The target is a 4Fe-4S ferredoxin-type domain-containing protein from a Candidatus Bathyarchaeota archaeon, possibly just one domain of it. Its site spans loops, helices and a little strand, mixing charged and nonpolar residues.

Target sequence: MTSEKSYILTEKCKRCEVCPPIQACPSKAFYRFDPDYPPVVDLEMCLGCGTCVETCPHKAVILKKPA

Starting antibody Fv: VH: EVKLLESGPGLVQPSQTLSLTCTVSGFSSTFSRDSWVRQPPGKGLEWIAAIWPNDYTAYNSALKSRLSINRDTSKSQVFLKMNSLQTEDTAIYFCTRYEPLYRKEYWGPGTMVTVSS VL: DIQMTQSPPSLSASLGDKVTITCQASQDIDDNLAWYQQKPGKAPRQLIRYTSELELGTPSRFSGSGSGRDFSFSISNVASEDIASYYCLQFYDSWTFGAGTKLEIK

Predicted starting complex, target first:
């Protein structure tokens, strides 16, 4: 899709009970092991579509190019 | 070329349910975000509903109880349903699509809905 | 909900002028602000996203700036094709348009 990938700004993540990026991600790249921690992003699965950026109510997700 | 076209009833009576369809032609992806925006005559723009991949939806909080947004990606169609219409719901209704592959937002020409006895 | 206060509601300019429109958000929205142009009888068009990023096809005489709560949109060298209404949109939460600014050319 694109070269950009999702990156979580942990300082902005509120660890919401229901995480919209997890629900909306079309490739299921967001997952969560522990509700007390932010989700993690599987960069190989991430399509770079930006759905997670728009759906996070705290703007804790950005798109950026890997180094 | 991506094009959007709204279709709807034109004139409806108060208390009726509005059903709008947005038909998308040209490129269609499963990663797009679709939205409905309305504009009362002579007034500004109001975002009313959006749908993301996996049918994740959001609604304007003031209207949420009366709204439903859906889409059928196999037919390239986006739908809006609004219950309990009132005269203040009179507006031009636009559908929009953000296509992440092109990083571009597309708009239909809008369709006028008049709510009147 | 985040309220957007857009000023002025209308503006009259001569060809070649520089004009500036402002939007103030009721809370900090970082850079999550877009600017739209709506020509008479037409659908809106996004000109700028993320405060200052010009969308493809937006002439360079359009610009945006600001952060936090206070944002500006400018048109340098105003042309007759710029006759339109302009709206800011915050997309931080619950997506809210400003009330709009109607630009006329005298």
């Amino acid at each position: 899709m694109t070269s950009e990938k999702s990156y979580i700004l942990t300082e902005k993540c509120k660890r919401c009970e229901v995480c919209p990026p997890i629900q909306a991600c079309p490739s299921k790249a967001f997952y969560r092991f522990d509700p007390d921690y932010p989700p993690v992003v599987d960069l190989e699965m991430c399509l770079g579509c930006g759905t997670c950026v728009e759906t996070c109510p705290h703007k804790a997700v950005i798109l950026k190019k890997p180094a | 070329e991506v094009k959007l076209l709204e279709s709807g009833p034109g004139l409806v009576q108060p208390s009726q349910t509005l059903s709008l369809t947005c038909t998308v032609s040209g490129f269609s992806s499963t990663f797009s975000r679709d939205s409905w925006v309305r504009q009362p005559p002579g007034k500004g723009l109001e975002w009313i509903a959006a749908i993301w991949p996996n049918d994740y939806t959001a609604y304007n909080s003031a209207l949420k109880s009366r709204l439903s947004i859906n889409r059928d990606t196999s037919k390239s169609q986006v739908f809006l349903k609004m219950n309990s219409l009132q005269t203040e719901d009179t507006a031009i209704y636009f559908c929009t699509r953000y296509e992440p592959l092109y990083r571009k937002e597309y708009w239909g020409p809008g369709t006028m809905v008049t709510v009147s006895s | 909900d985040i309220q957007m206060t857009q000023s002025p509601p209308s503006l009259s300019a001569s060809l070649g002028d520089k004009v500036t429109i402002t939007c103030q958000a009721s809370q900090d929205i970082d850079d999550n602000l877009a600017w739209y142009q709506q020509k008479p009888g037409k659908a809106p068009r996004q000109l700028i996203r993320y405060t200052s990023e010009l969308e493809l096809g937006t002439p360079s005489r359009f610009s945006g700036s600001g952060s936090g709560r206070d944002f500006s949109f400018s048109i340098s060298n105003v042309a007759s094709e710029d006759i339109a209404s302009y709206y800011c949109l915050q997309f931080y939460d619950s997506w809210t348009f400003g009330a709009g600014t109607k630009l006329e050319i005298k």

All structures and outcomes here were computed predictions, untested by experiment. Numbering is sequential along each chain; antibody residues are marked heavy-chain or light-chain, and the others belong to the target. Each step was built on and compared with the best design so far, the incumbent.

Making heavy-chain p.Leu101Ile and light-chain p.Trp95Arg lowered predicted binding. The leucine had rested against Met1 and the tryptophan against Glu54. Arginine could in principle pair with that glutamate, but the variant could not be placed reliably, leaving the cause unresolved.

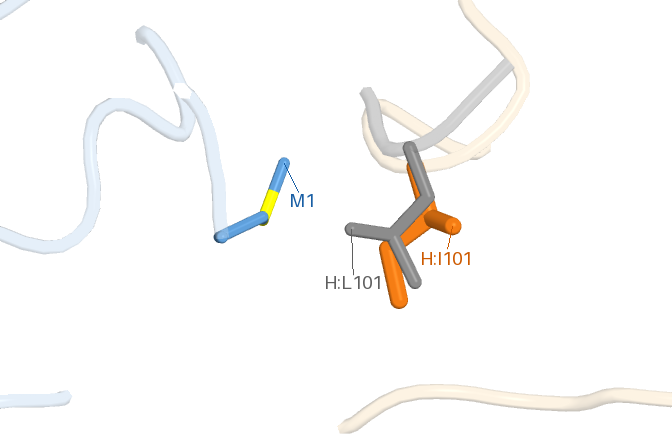
Heavy-chain p.Leu101Ile beside Met1, with the old side chain gray, the new one orange and the target blue. Throughout, dashed lines are the polar contacts of just the one model drawn; the text counts only contacts that most of the models share.

With heavy-chain p.Phe31Leu and p.Trp52Ile in place, the binder was predicted to fall far short of the incumbent. The phenylalanine had touched Met1, Pro26 and Leu47, while the tryptophan had covered Thr51, Glu54 and Thr55 and hydrogen-bonded to Glu54. No dependable pose emerged, perhaps because isoleucine offers neither a broad ring nor a side-chain donor.

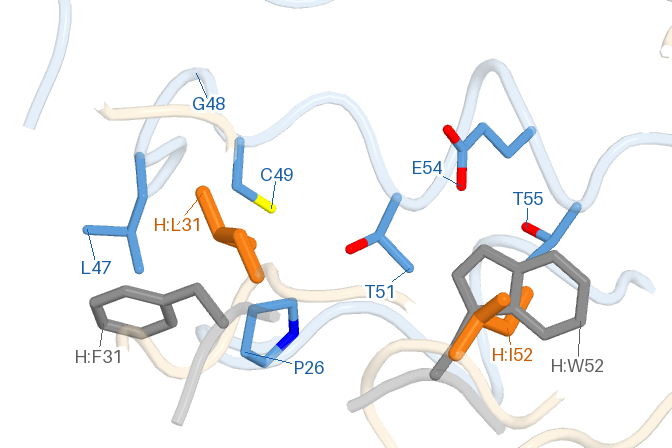
Heavy-chain p.Phe31Leu and p.Trp52Ile, overlaid on the earlier pose near Pro26, Leu47 and Glu54.

For heavy-chain p.Tyr56Leu and p.Leu101Trp, the model expected binding to hold about level, and the incumbent stayed. Leucine kept the tyrosine's contacts with Pro20, Gln23, Ala24 and Thr55, and tryptophan still reached Met1. Both positions seemed to tolerate another hydrophobic shape.

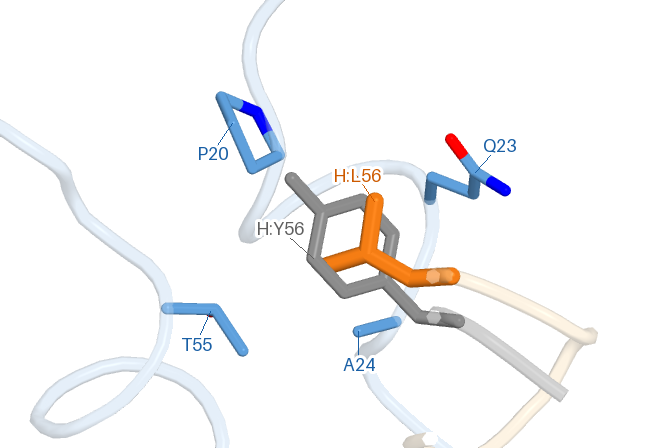
Heavy-chain p.Tyr56Leu with Pro20, Gln23, Ala24 and Thr55.

Introducing heavy-chain p.Pro100Leu and light-chain p.Arg49Thr raised predicted binding, and both were carried forward. In CDR-H3, leucine retained proline's contact with Cys49, which heavy-chain Leu101 now joined. The framework threonine gave up arginine's salt bridge to Glu54, while light-chain Asp93 gained contact with Pro57. Better nonpolar cover around Cys49 may have outweighed the lost bridge, though neither mutation was tried alone.

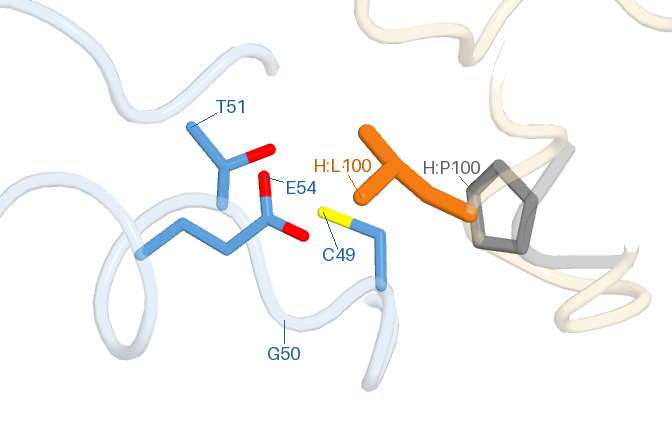
Heavy-chain p.Pro100Leu with Cys49, Gly50, Thr51 and Glu54.

Carrying heavy-chain p.Trp52Tyr and p.Asn54Gly, the binder greatly underperformed the incumbent in the model. These CDR-H2 mutations replaced the indole over Thr51, Glu54 and Thr55 and an amide that had touched Ala24 and hydrogen-bonded to the Gln23 backbone. The pose became uncertain; tyrosine may have lacked the right geometry, or glycine may have loosened the loop.

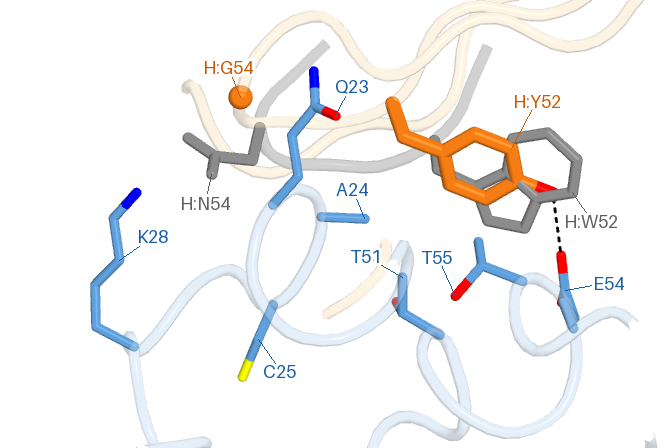
Heavy-chain p.Trp52Tyr and p.Asn54Gly near Gln23, Ala24, Thr51 and Glu54.

For heavy-chain p.Leu100Ala and p.Leu101Asp, binding was expected to fall. Both leucines had lain against Cys49. Alanine still touched it, but aspartate found no lasting partner, suggesting that less bulk and added charge together suited this nonpolar spot poorly.

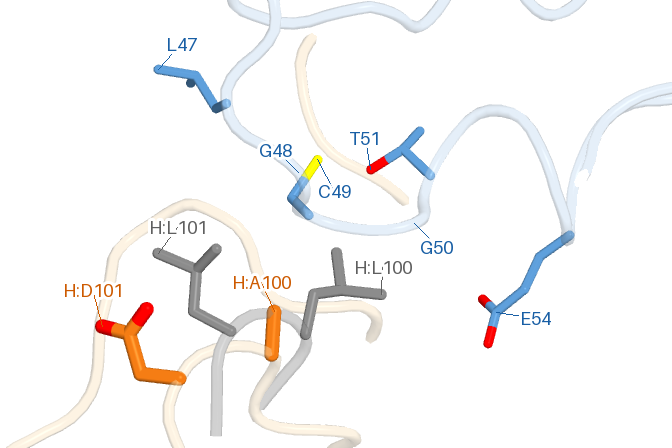
Heavy-chain p.Leu100Ala and p.Leu101Asp around Leu47, Cys49 and Thr51.

Making heavy-chain p.Arg103Ser and light-chain p.Tyr92Arg sent predicted binding sharply down. The first removed a salt bridge to Glu4, and the second put a positive charge where tyrosine had leaned on Lys59. Lost attraction and new repulsion were plausible causes, with no trustworthy pose to confirm either.

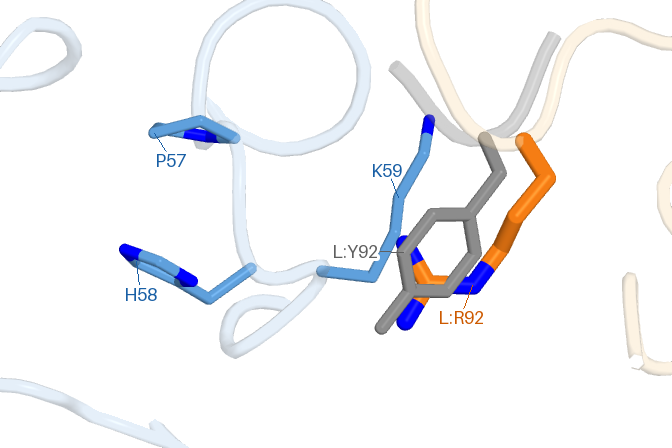
Light-chain p.Tyr92Arg beside Pro57, His58 and Lys59.

With heavy-chain p.Arg33Tyr and p.Trp52Gln in place, modelled binding trailed the incumbent's by a wide margin. Both original residues had engaged Glu54, arginine through a salt bridge and tryptophan through packing and a hydrogen bond. The model settled on no clear arrangement, possibly because that glutamate lost its countercharge and its cover together.

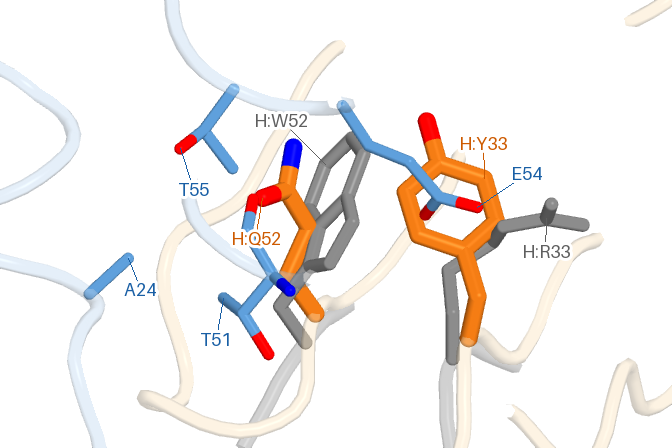
Heavy-chain p.Arg33Tyr and p.Trp52Gln, overlaid on the earlier pose near Thr51, Glu54 and Thr55.

For heavy-chain p.Asn54Gly and p.Leu100Phe, the model expected binding to drop. Glycine bonded to Gln23 through its backbone, and phenylalanine reached beyond Cys49 to Gly50, Thr51 and Glu54. However, heavy-chain Trp52, Tyr56 and Leu101 lost contact with Thr51, Ala24 and Cys49, respectively. The larger ring may have crowded its neighbours.

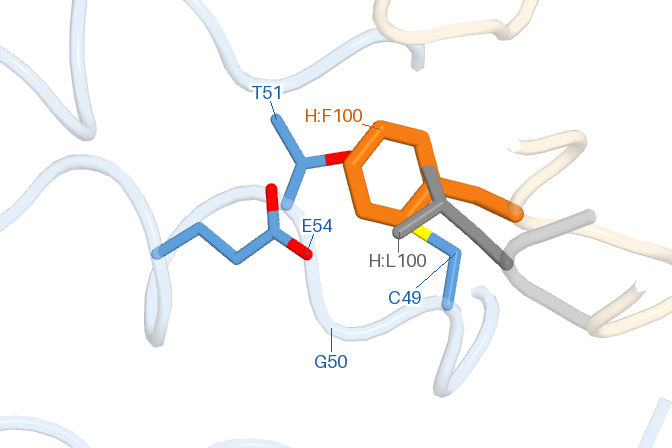
Heavy-chain p.Leu100Phe with Cys49, Gly50, Thr51 and Glu54.

When light-chain p.Asp30Glu and p.Asn32Tyr were made, predicted binding went up, and this step supplied the new incumbent. These CDR-L1 positions kept their salt bridge to Lys12 and packing against Lys59, respectively. A backbone hydrogen bond to Lys59 passed from light-chain Phe91 to light-chain Tyr92. Glutamate's longer reach may have eased the bridge, and tyrosine's ring may have better supported the lysine's hydrocarbon stem.

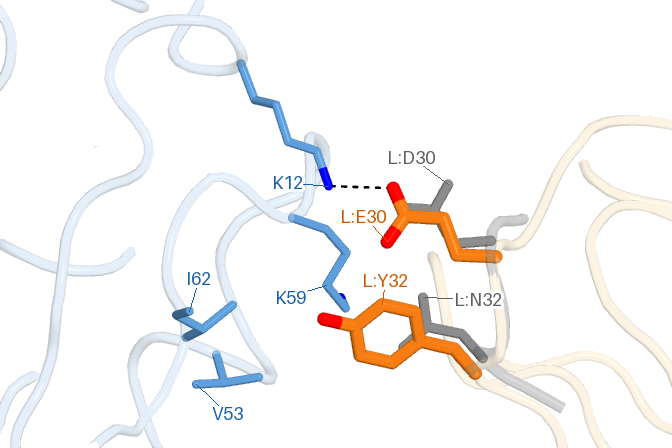
Light-chain p.Asp30Glu and p.Asn32Tyr with Lys12, Val53, Lys59 and Ile62.

With heavy-chain p.Tyr56Asp and light-chain p.Tyr32His, the binder was predicted to do far worse than the incumbent. The heavy-chain tyrosine had covered Pro20, Gln23, Ala24 and Thr55, and the light-chain one had met Lys59. No reliable pose remained. Since leucine had been tolerated at heavy-chain position 56, a short, charged residue may have been unsuitable there, although histidine could share the blame.

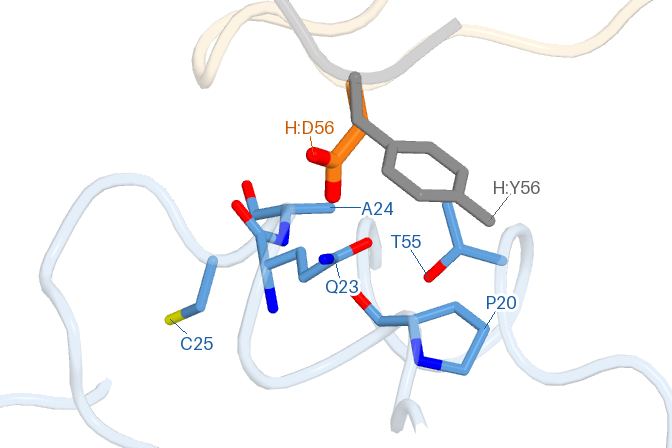
Heavy-chain p.Tyr56Asp, overlaid on the earlier pose near Pro20, Gln23, Ala24 and Thr55.

For light-chain p.Tyr32Met and p.Trp95His, the model expected binding to fall steeply. Methionine still lay against Lys59, and histidine lost only the tryptophan's glancing contact with Glu54. These modest changes did not explain so large a decline.

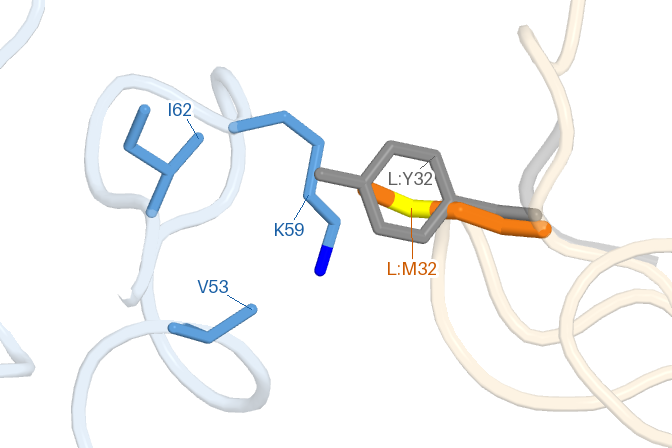
Light-chain p.Tyr32Met beside Val53, Lys59 and Ile62.

Making light-chain p.Tyr50Asn and p.Tyr92Ile greatly reduced predicted binding. Asparagine lost a faint contact with Val53, isoleucine touched Lys59 without the former backbone hydrogen bond, and the antibody shifted on the target. One or both rings may have helped to position the light chain.

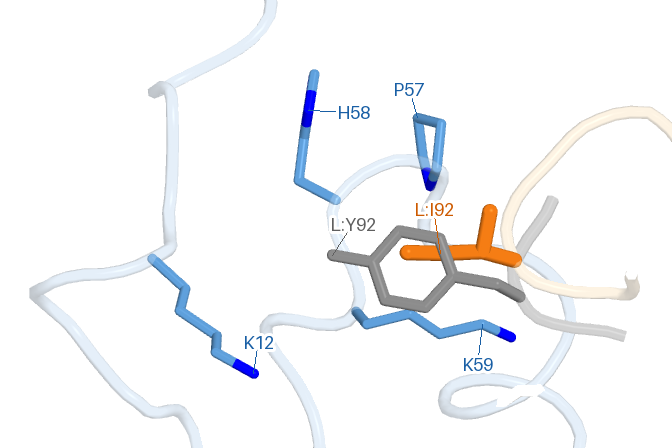
Light-chain p.Tyr92Ile with Lys12, Pro57, His58 and Lys59.

With heavy-chain p.Arg103Thr and light-chain p.Trp95Tyr in place, the binder underperformed the incumbent in the prediction. Arginine had paired with Glu4 and hydrogen-bonded to the Gly48 backbone, whereas threonine made no consistent contact. Tyrosine grazed Glu54 much as tryptophan had, so losing the long, charged side chain seemed the likelier cause.

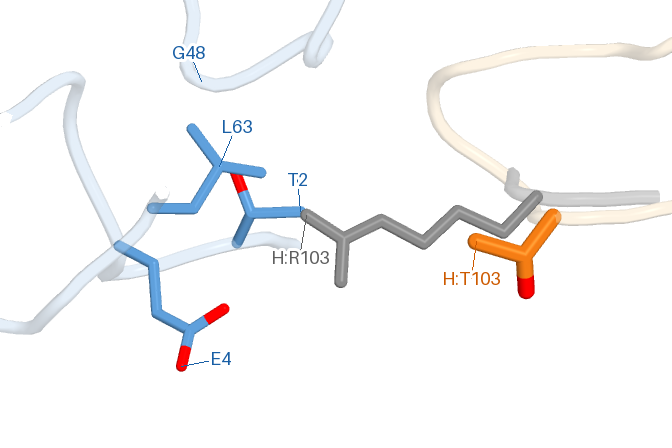
Heavy-chain p.Arg103Thr with Thr2, Glu4, Gly48 and Leu63.

For heavy-chain p.Trp52Arg and light-chain p.Asp93Ala, binding was expected to plunge. The step removed the indole over Thr51, Glu54 and Thr55 and the aspartate against Pro57, and the complex could not be modelled with confidence. A charge complementary to Glu54 apparently could not make up for those losses.

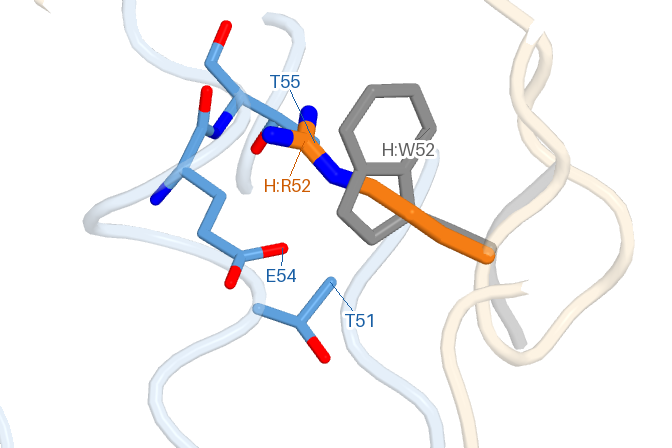
Heavy-chain p.Trp52Arg, overlaid on the earlier pose near Thr51, Glu54 and Thr55.

Introducing heavy-chain p.Phe31Ile and light-chain p.Tyr92Phe increased predicted binding, and both were kept. In CDR-H1, isoleucine stayed on Pro26 and exchanged Leu47 for Cys49, while heavy-chain Pro53 gained contact with Thr51. In CDR-L3, phenylalanine preserved the packing and backbone hydrogen bond with Lys59, so the hydroxyl appeared dispensable. A closer fit near Cys49 may have contributed, but the mutations were not separated.

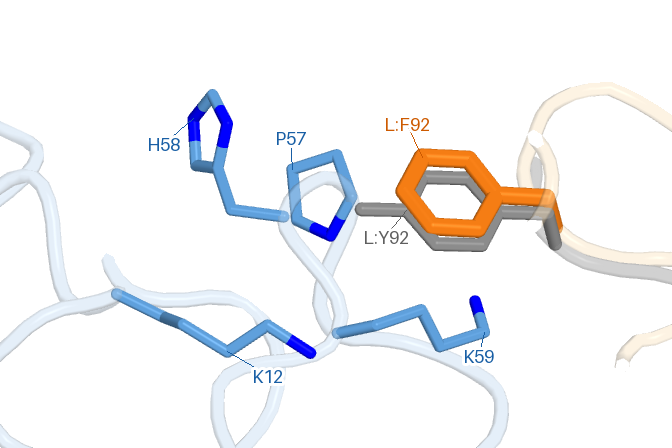
Light-chain p.Tyr92Phe with Lys12, Pro57, His58 and Lys59.

With heavy-chain p.Arg33Asn and p.Leu101Met, computed binding fell far below the incumbent's. Arginine had formed a salt bridge with Glu54, and leucine had touched Cys49. The variant's placement was uncertain, but methionine remains hydrophobic, making the missing charge the more plausible explanation.

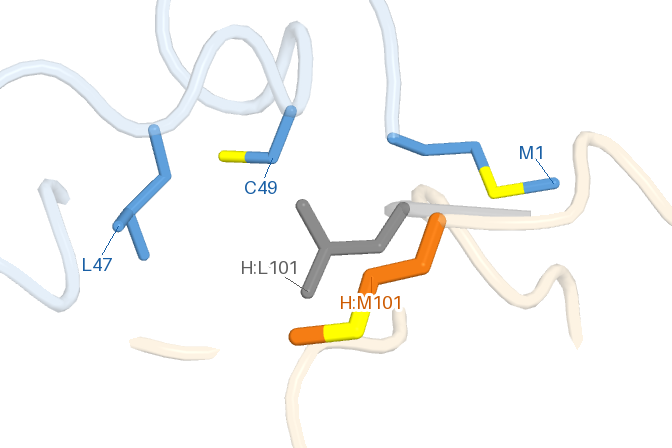
Heavy-chain p.Leu101Met, overlaid on the earlier pose near Met1, Leu47 and Cys49.

The best design combined heavy-chain p.Phe31Ile and p.Pro100Leu with light-chain p.Asp30Glu, p.Asn32Tyr, p.Arg49Thr and p.Tyr92Phe. It was predicted to bind far better than the start, through a confidently modelled interface.

Final sequence: VH: EVKLLESGPGLVQPSQTLSLTCTVSGFSSTISRDSWVRQPPGKGLEWIAAIWPNDYTAYNSALKSRLSINRDTSKSQVFLKMNSLQTEDTAIYFCTRYELLYRKEYWGPGTMVTVSS VL: DIQMTQSPPSLSASLGDKVTITCQASQDIEDYLAWYQQKPGKAPRQLITYTSELELGTPSRFSGSGSGRDFSFSISNVASEDIASYYCLQFFDSWTFGAGTKLEIK

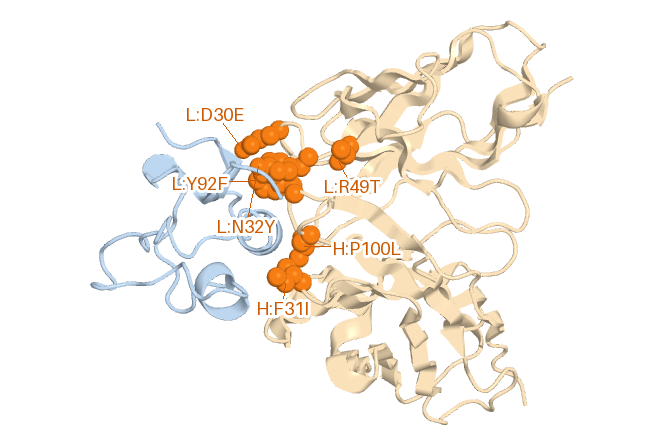
The whole final complex, with the target pale blue, the binder pale orange and the mutated side chains as orange spheres.

The predictions favored a binder that held Glu54 with heavy-chain Arg33 and Trp52, and met Glu4 and Lys12 with the opposite charges of heavy-chain Arg103 and light-chain Glu30. Around Cys49 they preferred branched aliphatic side chains at heavy-chain positions 31, 100 and 101, while the patch around Pro20 and Ala24 accepted tyrosine or leucine at heavy-chain position 56. Lys59 was best served by tyrosine at light-chain position 32 and an aromatic ring at light-chain position 92.

Because mutations came in pairs, these preferences remained inferences. The changes to avoid were replacing heavy-chain Arg33, Trp52 or Arg103 or light-chain Trp95, putting aspartate at heavy-chain positions 56 or 101, and placing a positive charge beside Lys59.